User: The target is hydroxymyristoyl-ACP dehydratase from a Flavobacteriales bacterium.

Target sequence: MDAACRSLFHVETFAPLTEGRGWQARAVMNEQHPILQGHFPDRPVMPGVAMVQLAGALLSRGLGRPVHLRSSRVIKFLSPLEPATGTVLDLTLRVTGEEGDSVTCDVSGSCGDRAVFSIKGGFGPLPA

Starting nanobody, numbered sequentially like the target: EVQLVESGGGLVQAGGSLRLSCVASGITIKNDVLAWYRQPPGNERDWVATITPEKTNYADSVKGRFTVSRDNAKNTLYLQMNSLEPEDTATYYCWDVFVDIWGQGTLVTVSS

Computed backbone of the complex, before any changes:
């Protein structure tokens, strides 16, 4: 599918977790993005695939090497992310395992106190 | 339209240097995670280097010889390659991890 999720968000903050292996980040929605304006002009909704790709990109930043979601035990979209109800997505990425060039990571995203999505999955390099 | 265009490849003798460029259009690469990969003839694509807003990272085979950098004003990613070896012969690609877009590649040939 379309992998142009980067233009949908600007990463405002990115820092290591205070405890454990991982990172926390704040990403701000680009409300003027055509996907949000053209397809659902009355009530735009952030696509789930865009948030998954944001998680992969943030993990790549933290690890200092490119990874993308290769497998998942669980992906949940718990509530929609909409400009009308909030434009800020706070993410936590927790590394729970590592094997070779791949990591297992738990990702959660929220808008204020509202849970938006979560991933429990394996992230690794692009296949050859 | 989002594009990454590599350039700067060519033929160089072992021990020489080259600087590759990757010009982005349709996106701003500031604060992106970008990487260089290479594909030797008849082989799989190998990771070479990554740049993030915080750091750079390199494959062991190029560490100390290659330097990745970016110029945000020109929206351009660079790979400075020094002390080139015949094993560095490959097509070099840039990749923006966030948007999952590859360039079309630029060929580097290192002769002995």
């Amino acid at each position: 599918m379309d992998a142009a999720c980067r233009s949908l968000f600007h990463v405002e903050t990115f820092a290591p977790l205070t405890e454990g292996r991982g990172w926390q980040a704040r990403a701000v929605m680009n409300e003027q993005h055509p996907i949000l304006q053209g397809h659902f002009p009355d009530r735009p909704v952030m696509p789930g695939v865009a948030m998954v790709q944001l998680a992969g990109a943030l993990l790549s930043r933290g690890l200092g090497r490119p990874v993308h979601l290769r497998s998942s035990r669980v992906i949940k979209f718990l509530s929609p992310l909409e400009p009308a109800t909030g434009t800020v997505l706070d993410l936590t990425l927790r590394v729970t395992g590592e094997e070779g060039d791949s990591v297992t990571c738990d990702v959660s995203g929220s808008c204020g106190d509202r849970a938006v999505f979560s991933i429990k999955g394996g992230f690794g390099p692009l296949p050859a | 339209e989002v594009q990454l265009v590599e350039s700067g490849g060519g033929l160089v003798q072992a021990g020489g240097s080259l600087r590759l460029s990757c010009v982005a259009s349709g996106i701003t690469i500031k604060n992106d995670v970008l990487a260089w990969y290479r594909q030797p003839p008849g082989n799989e694509r190998d990771w070479v280097a990554t740049i993030t807003p915080e750091k750079t990272n390199y494959a062991d085979s190029v560490k100390g010889r290659f330097t990745v950098s970016r110029d945000n004003a020109k929206n351009t990613l660079y790979l400075q390659m020094n002390s080139l070896e015949p094993e560095d012969t490959a097509t070099y690609y840039c990749w923006d991890v966030f948007v999952d877009i590859w360039g079309q590649g630029t060929l580097v040939t290192v002769s002995s």

Expert: All structures and outcomes here are computed predictions, untested by experiment.

User: The binder's T50, in CDR2, rests against the target's G64, R65 and P66. Tell me if T50->I compromises binding.

Expert: It doesn't; predicted binding is far stronger, and this variant becomes the baseline. I50 touches the same loop residues, probably offering them a better nonpolar surface than threonine with its hydroxyl. Elsewhere, the binder's A35 meets P66 and its W47 meets R65, while it loses contacts from V33 to S60 and V97 to P66, plus K55's hydrogen bond to the G62 backbone.

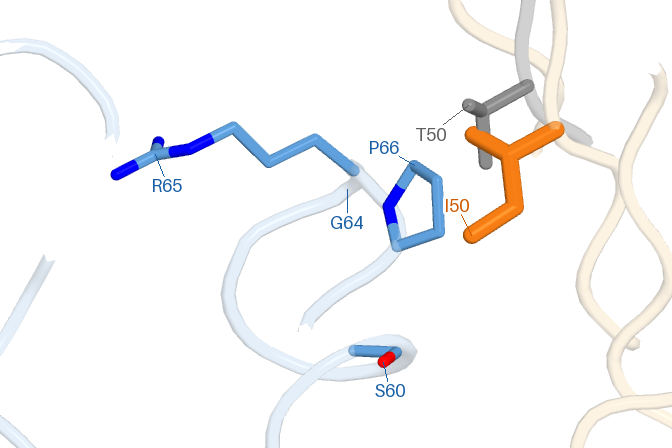
T50->I beside the target's S60, G64, R65 and P66, with the old side chain gray, the new one orange and target residues blue. The close-ups each come from a single predicted structure, whose polar contacts are dashed; the description keeps to bonds found in a majority of the models.

User: V99, in the binder's CDR3, only grazes the target's Q53. Could V99->L cost the binder some of its grip?

Expert: Yes, the predicted grip loosens, so V99 stays. Leucine reaches the target's S7, but the binder's A35 loses contact with P66. A larger greasy side chain may be a poor partner for a small polar serine.

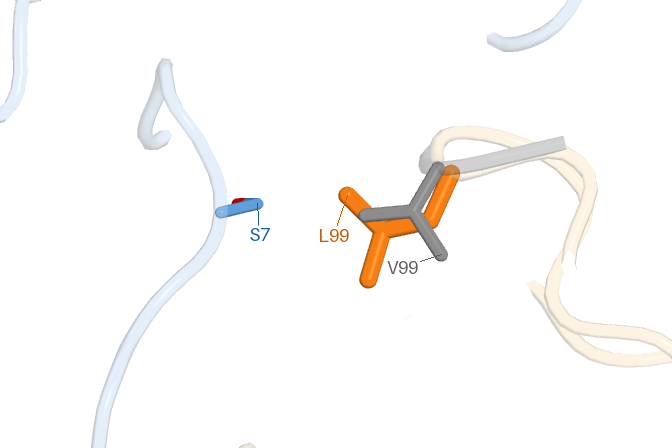
V99->L beside the target's S7.

User: The binder's P53, in CDR2, lies against R61 on a target helix. Would P53->L strengthen the grip?

Expert: No, the predicted grip is far weaker, and no reliable bound arrangement emerges. Proline restricts the backbone, so it may hold CDR2 in the shape that fits around R61.

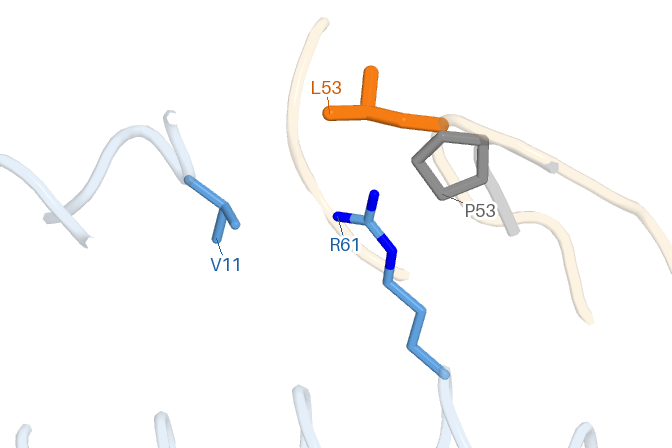
P53->L with the target's V11 and R61.

User: The baseline's I50 covers the target's G64, R65 and P66. Tell me if I50->Y compromises binding.

Expert: Yes, severely in the prediction, which cannot place this variant with confidence. Tyrosine's ring is probably too large for a spot so close to the target's backbone. I50 stays.

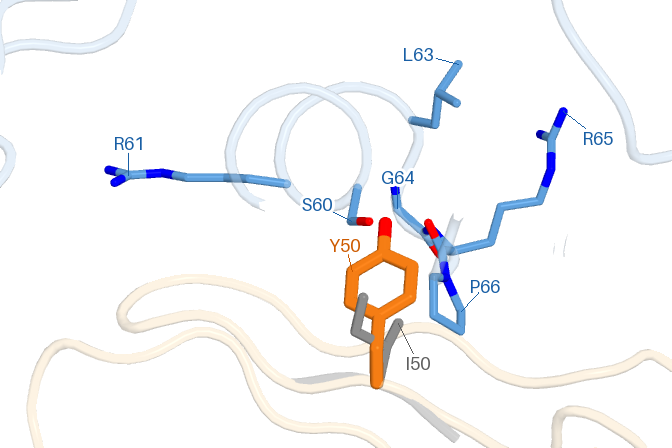
I50->Y overlaid on the baseline pose, with target residues S60, R61 and L63 to P66.

User: V33, in the binder's CDR1, touches the target's R61. Could V33->P cost some grip?

Expert: Yes, a great deal is predicted to go, and the binding position becomes uncertain. Proline removes a backbone NH and restricts the chain, which may distort the surface facing R61.

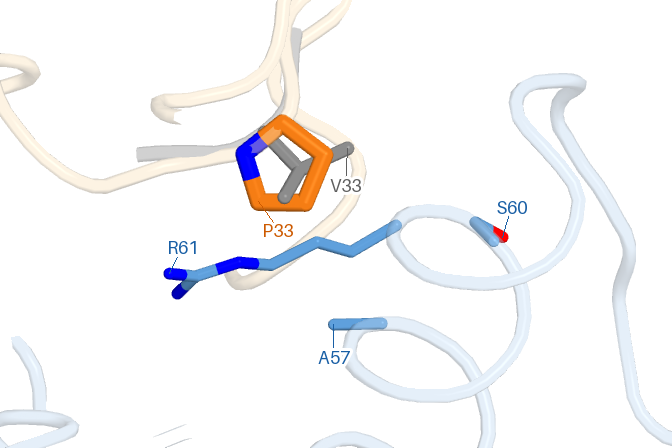
V33->P with the target's A57, S60 and R61.

User: Back at the binder's V99, with its faint touch on the target's Q53, would V99->D strengthen the grip?

Expert: Yes, it strengthens predicted binding and joins T50->I in the baseline. D99 sits against the target's S7 and hydrogen-bonds to it. The binder also gains a backbone-to-backbone hydrogen bond from G26 to the target's R6, and one from the V97 backbone to Q53. Leucine reached S7 too, so the benefit likely comes from supplying a polar partner.

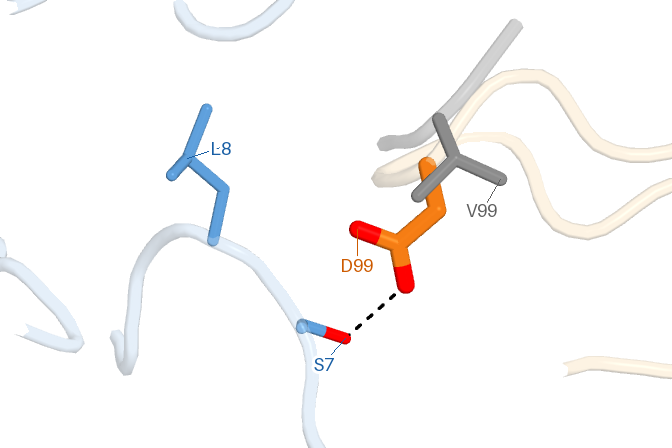
V99->D beside the target's S7 and L8.

User: The binder's V33 still leans on the target's R61. Tell me if V33->I compromises binding.

Expert: Yes, modelled binding is weaker, so valine stays. I33 keeps R61 and adds the target's A57, but the bond between the binder's G26 and the target's R6 disappears. The extra bulk may nudge CDR1 out of position.

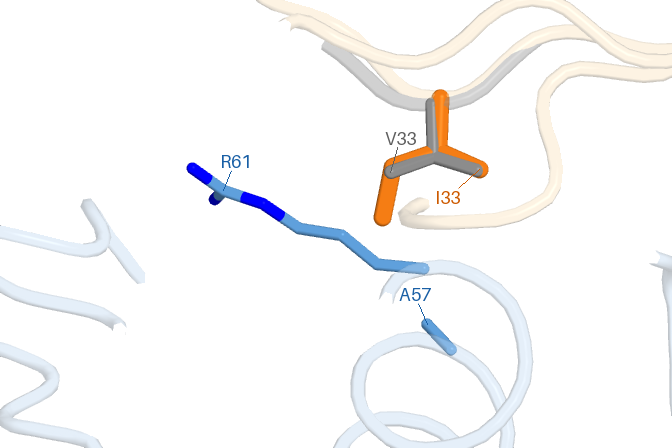
V33->I beside the target's A57 and R61.

User: F98, in the binder's CDR3, sits on the target's F9, V11, L54 and A57. Could F98->M cost some grip?

Expert: No, the predicted grip tightens, and M98 enters the baseline. It keeps V11, L54 and A57 while giving up F9, and the binder's T28 now touches the target's C5. A flexible nonpolar chain may settle into this patch between strand and helix more comfortably than a rigid ring.

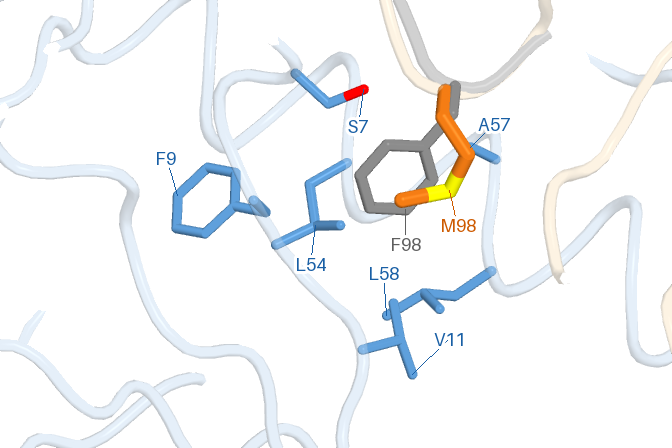
F98->M among the target's S7, F9, V11, L54, A57 and L58.

User: The binder's T52, in CDR2, also contacts the target's R61. Would T52->E strengthen the grip?

Expert: No, predicted binding falls sharply, with no dependable docking. Glutamate might seem a natural match for arginine, but the binder's E54 already forms a salt bridge with R61 in the starting design. A longer, charged residue at 52 may crowd the site or end up partly buried.

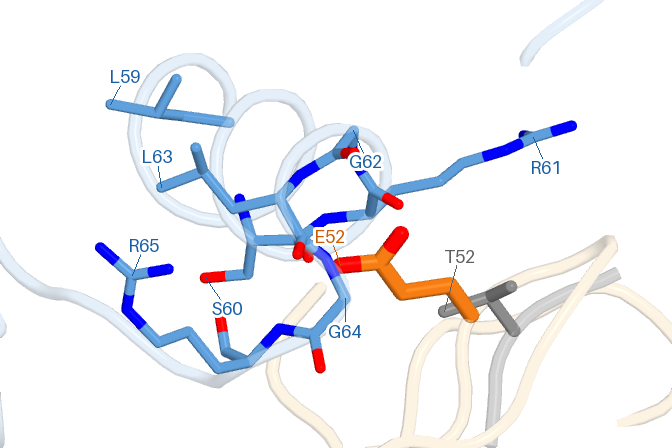
T52->E overlaid on the baseline pose, with target residues L59 to R65.

User: The binder's N57, in CDR2, hydrogen-bonds to the backbone of the target's G64. Tell me if N57->Y compromises binding.

Expert: Yes, it is expected to be much weaker, and no convincing complex forms in the prediction. Tyrosine probably cannot reproduce the short amide's bond, and its ring may collide with the loop.

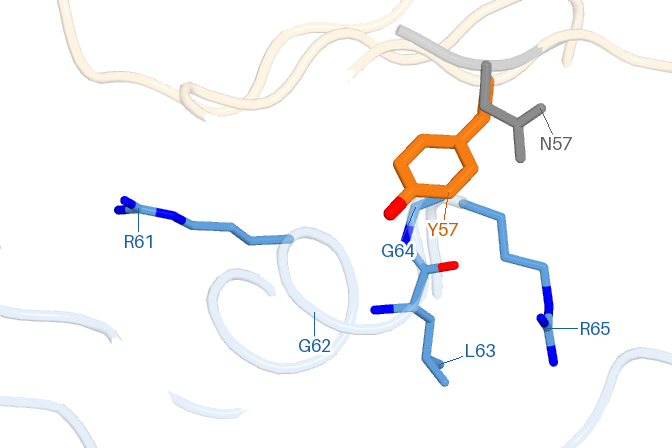
N57->Y overlaid on the baseline pose, with target residues R61 to R65.

User: The baseline's M98 nestles against the target's V11, L54 and A57. Could M98->D cost some grip?

Expert: Yes, the computed grip is far looser, so M98 stays. D98 only skims the target's Q53 and A57, and the binder's T28 leaves C5. A short, charged side chain likely cannot cover this hydrophobic patch, even though aspartate suits the neighboring position 99.

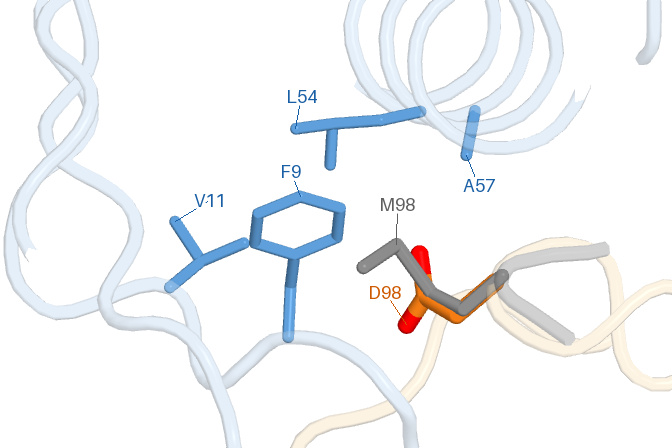
M98->D with the target's F9, V11, L54 and A57.

User: T28, in the binder's CDR1, touches the target's C5. Would T28->Y strengthen the grip?

Expert: No, predicted binding stays roughly where it was, and the baseline keeps T28. Tyrosine contacts C5 as well, so its added bulk seems to fit without finding anything more to hold.

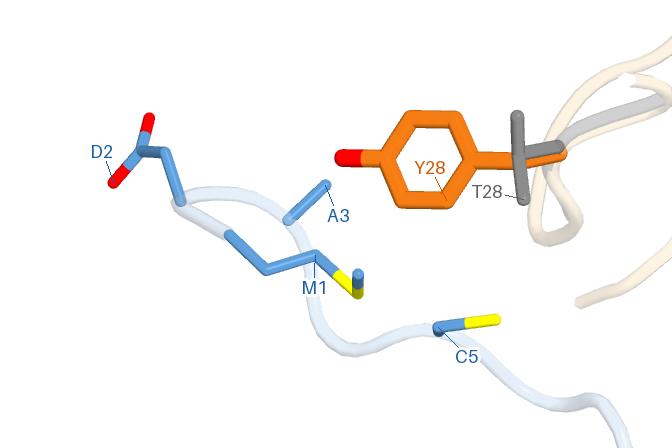
T28->Y near the target's M1, D2, A3 and C5.

User: For that same T28 against the target's C5, tell me if T28->I compromises binding.

Expert: No, modelled binding is intact but about the same, so the swap is not kept. I28 touches C5, and the binder's E44 shifts from the target's A128 to P127. Three different side chains fare alike at 28, suggesting an undemanding contact at the rim.

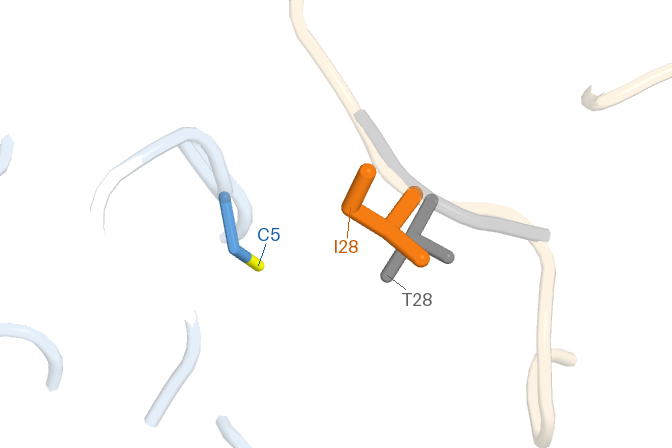
T28->I beside the target's C5.

User: In the current baseline, the binder's G26, in CDR1, only brushes the target's R6. Could G26->D cost some grip?

Expert: No, the predicted grip stays about as before, and G26 remains. D26 makes a backbone-to-backbone hydrogen bond with R6, but no salt bridge appears. That bond needs no particular side chain, which may be why the charge adds little.

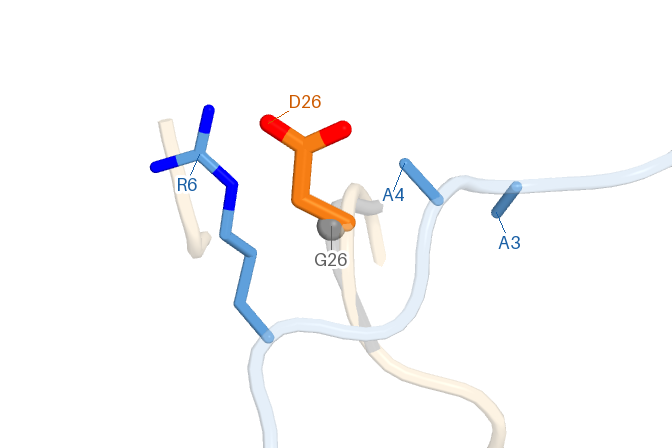
G26->D near the target's A3, A4 and R6.

User: W95, in the binder's CDR3, lies against the target's P66 and H68. Would W95->F strengthen the grip?

Expert: No, computed binding is about level, so W95 stays. F95 just grazes H68. The binder's M98 gains a backbone hydrogen bond to the target's Q53 but loses V11 and L54, and its I50 loses a contact with S60. These changes don't readily explain the even result.

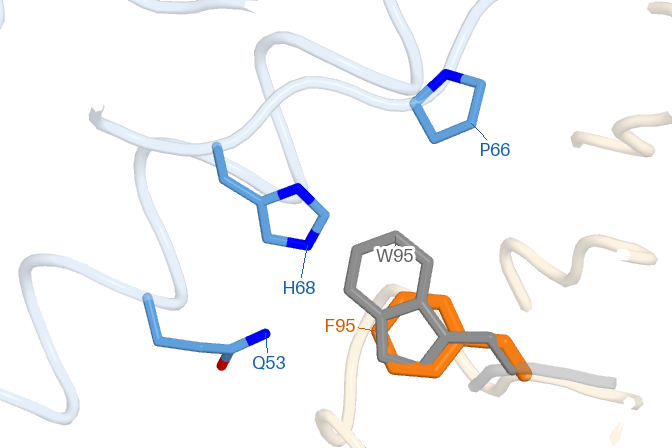
W95->F with the target's Q53, P66 and H68.

User: The binder's A35, at the end of CDR1, makes only slight contact with the target's P66. Tell me if A35->I compromises binding.

Expert: Yes, predicted binding is far poorer, with no trustworthy placement on the target. Light contact need not mean spare room: isoleucine may crowd P66 or the neighboring binder side chains that surround it.

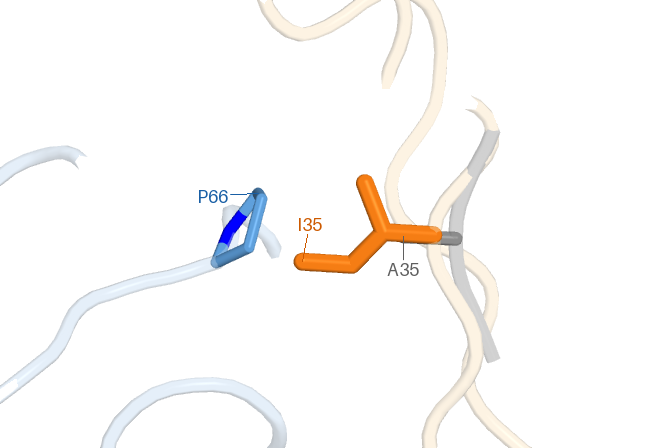
A35->I overlaid on the baseline pose, with the target's P66.

User: The binder's I50 now spans the target's S60, G64, R65 and P66. Could I50->K cost some grip?

Expert: Yes, the predicted loss is large, and the complex is no longer confidently modelled. Lysine would put a positive charge in a snug site near the target's R61 and R65. Together with the threonine and tyrosine results, this suggests a preference for a compact nonpolar side chain.

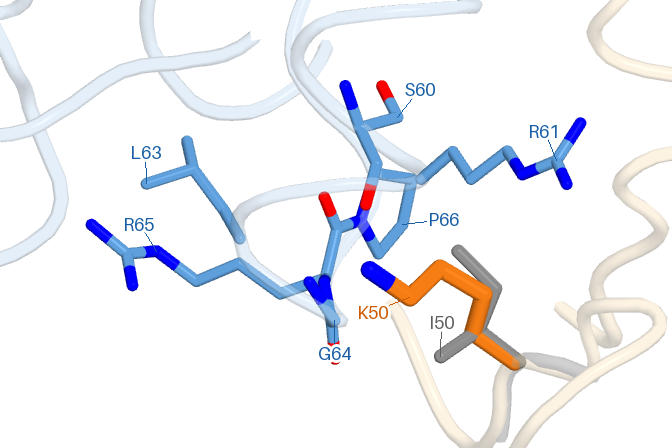
I50->K overlaid on the baseline pose, with target residues S60, R61 and L63 to P66.

User: Which design comes out best, and what does this target want from a binder?

Expert: The best carries T50->I, V99->D and F98->M. It is predicted to bind far better than the start, with a confidently modelled interface.

Its sequence is: EVQLVESGGGLVQAGGSLRLSCVASGITIKNDVLAWYRQPPGNERDWVAIITPEKTNYADSVKGRFTVSRDNAKNTLYLQMNSLEPEDTATYYCWDVMDDIWGQGTLVTVSS

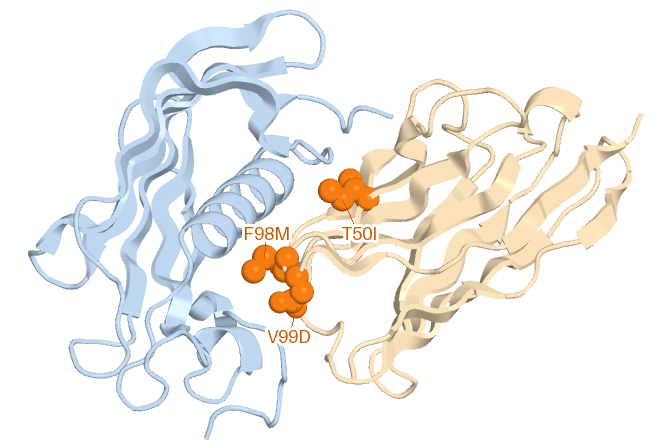
The whole final complex, with the target pale blue, the binder pale orange and side chains that differ from the start as orange spheres.

Expert: The predictions favor a close fit around the target's S60 to P66. That means a compact hydrophobe, isoleucine, at binder position 50, a small A35, and N57 to hydrogen-bond with the G64 backbone. The target's R61 is held by the binder's V33, T52 and P53, with a salt bridge from E54. The binder's aromatic Y37, W47 and W95 gather around P66, while Y37 and W102 reach the target's L126.

In CDR3, the predictions favor a flexible hydrophobe, methionine, at 98 for the target's V11, L54 and A57. Beside it they favor aspartate at 99, which in the best design hydrogen-bonds to the target's S7 and the L8 backbone. Binder positions 26, 28 and 95 tolerate the swaps tried, without a clear gain.

The predictions argue against extra bulk at binder positions 33, 35 and 57, a large ring at 50, charged residues at 50, 52 and 98, and a larger hydrophobe at 99. They also disfavor introducing proline at 33 or giving it up at 53.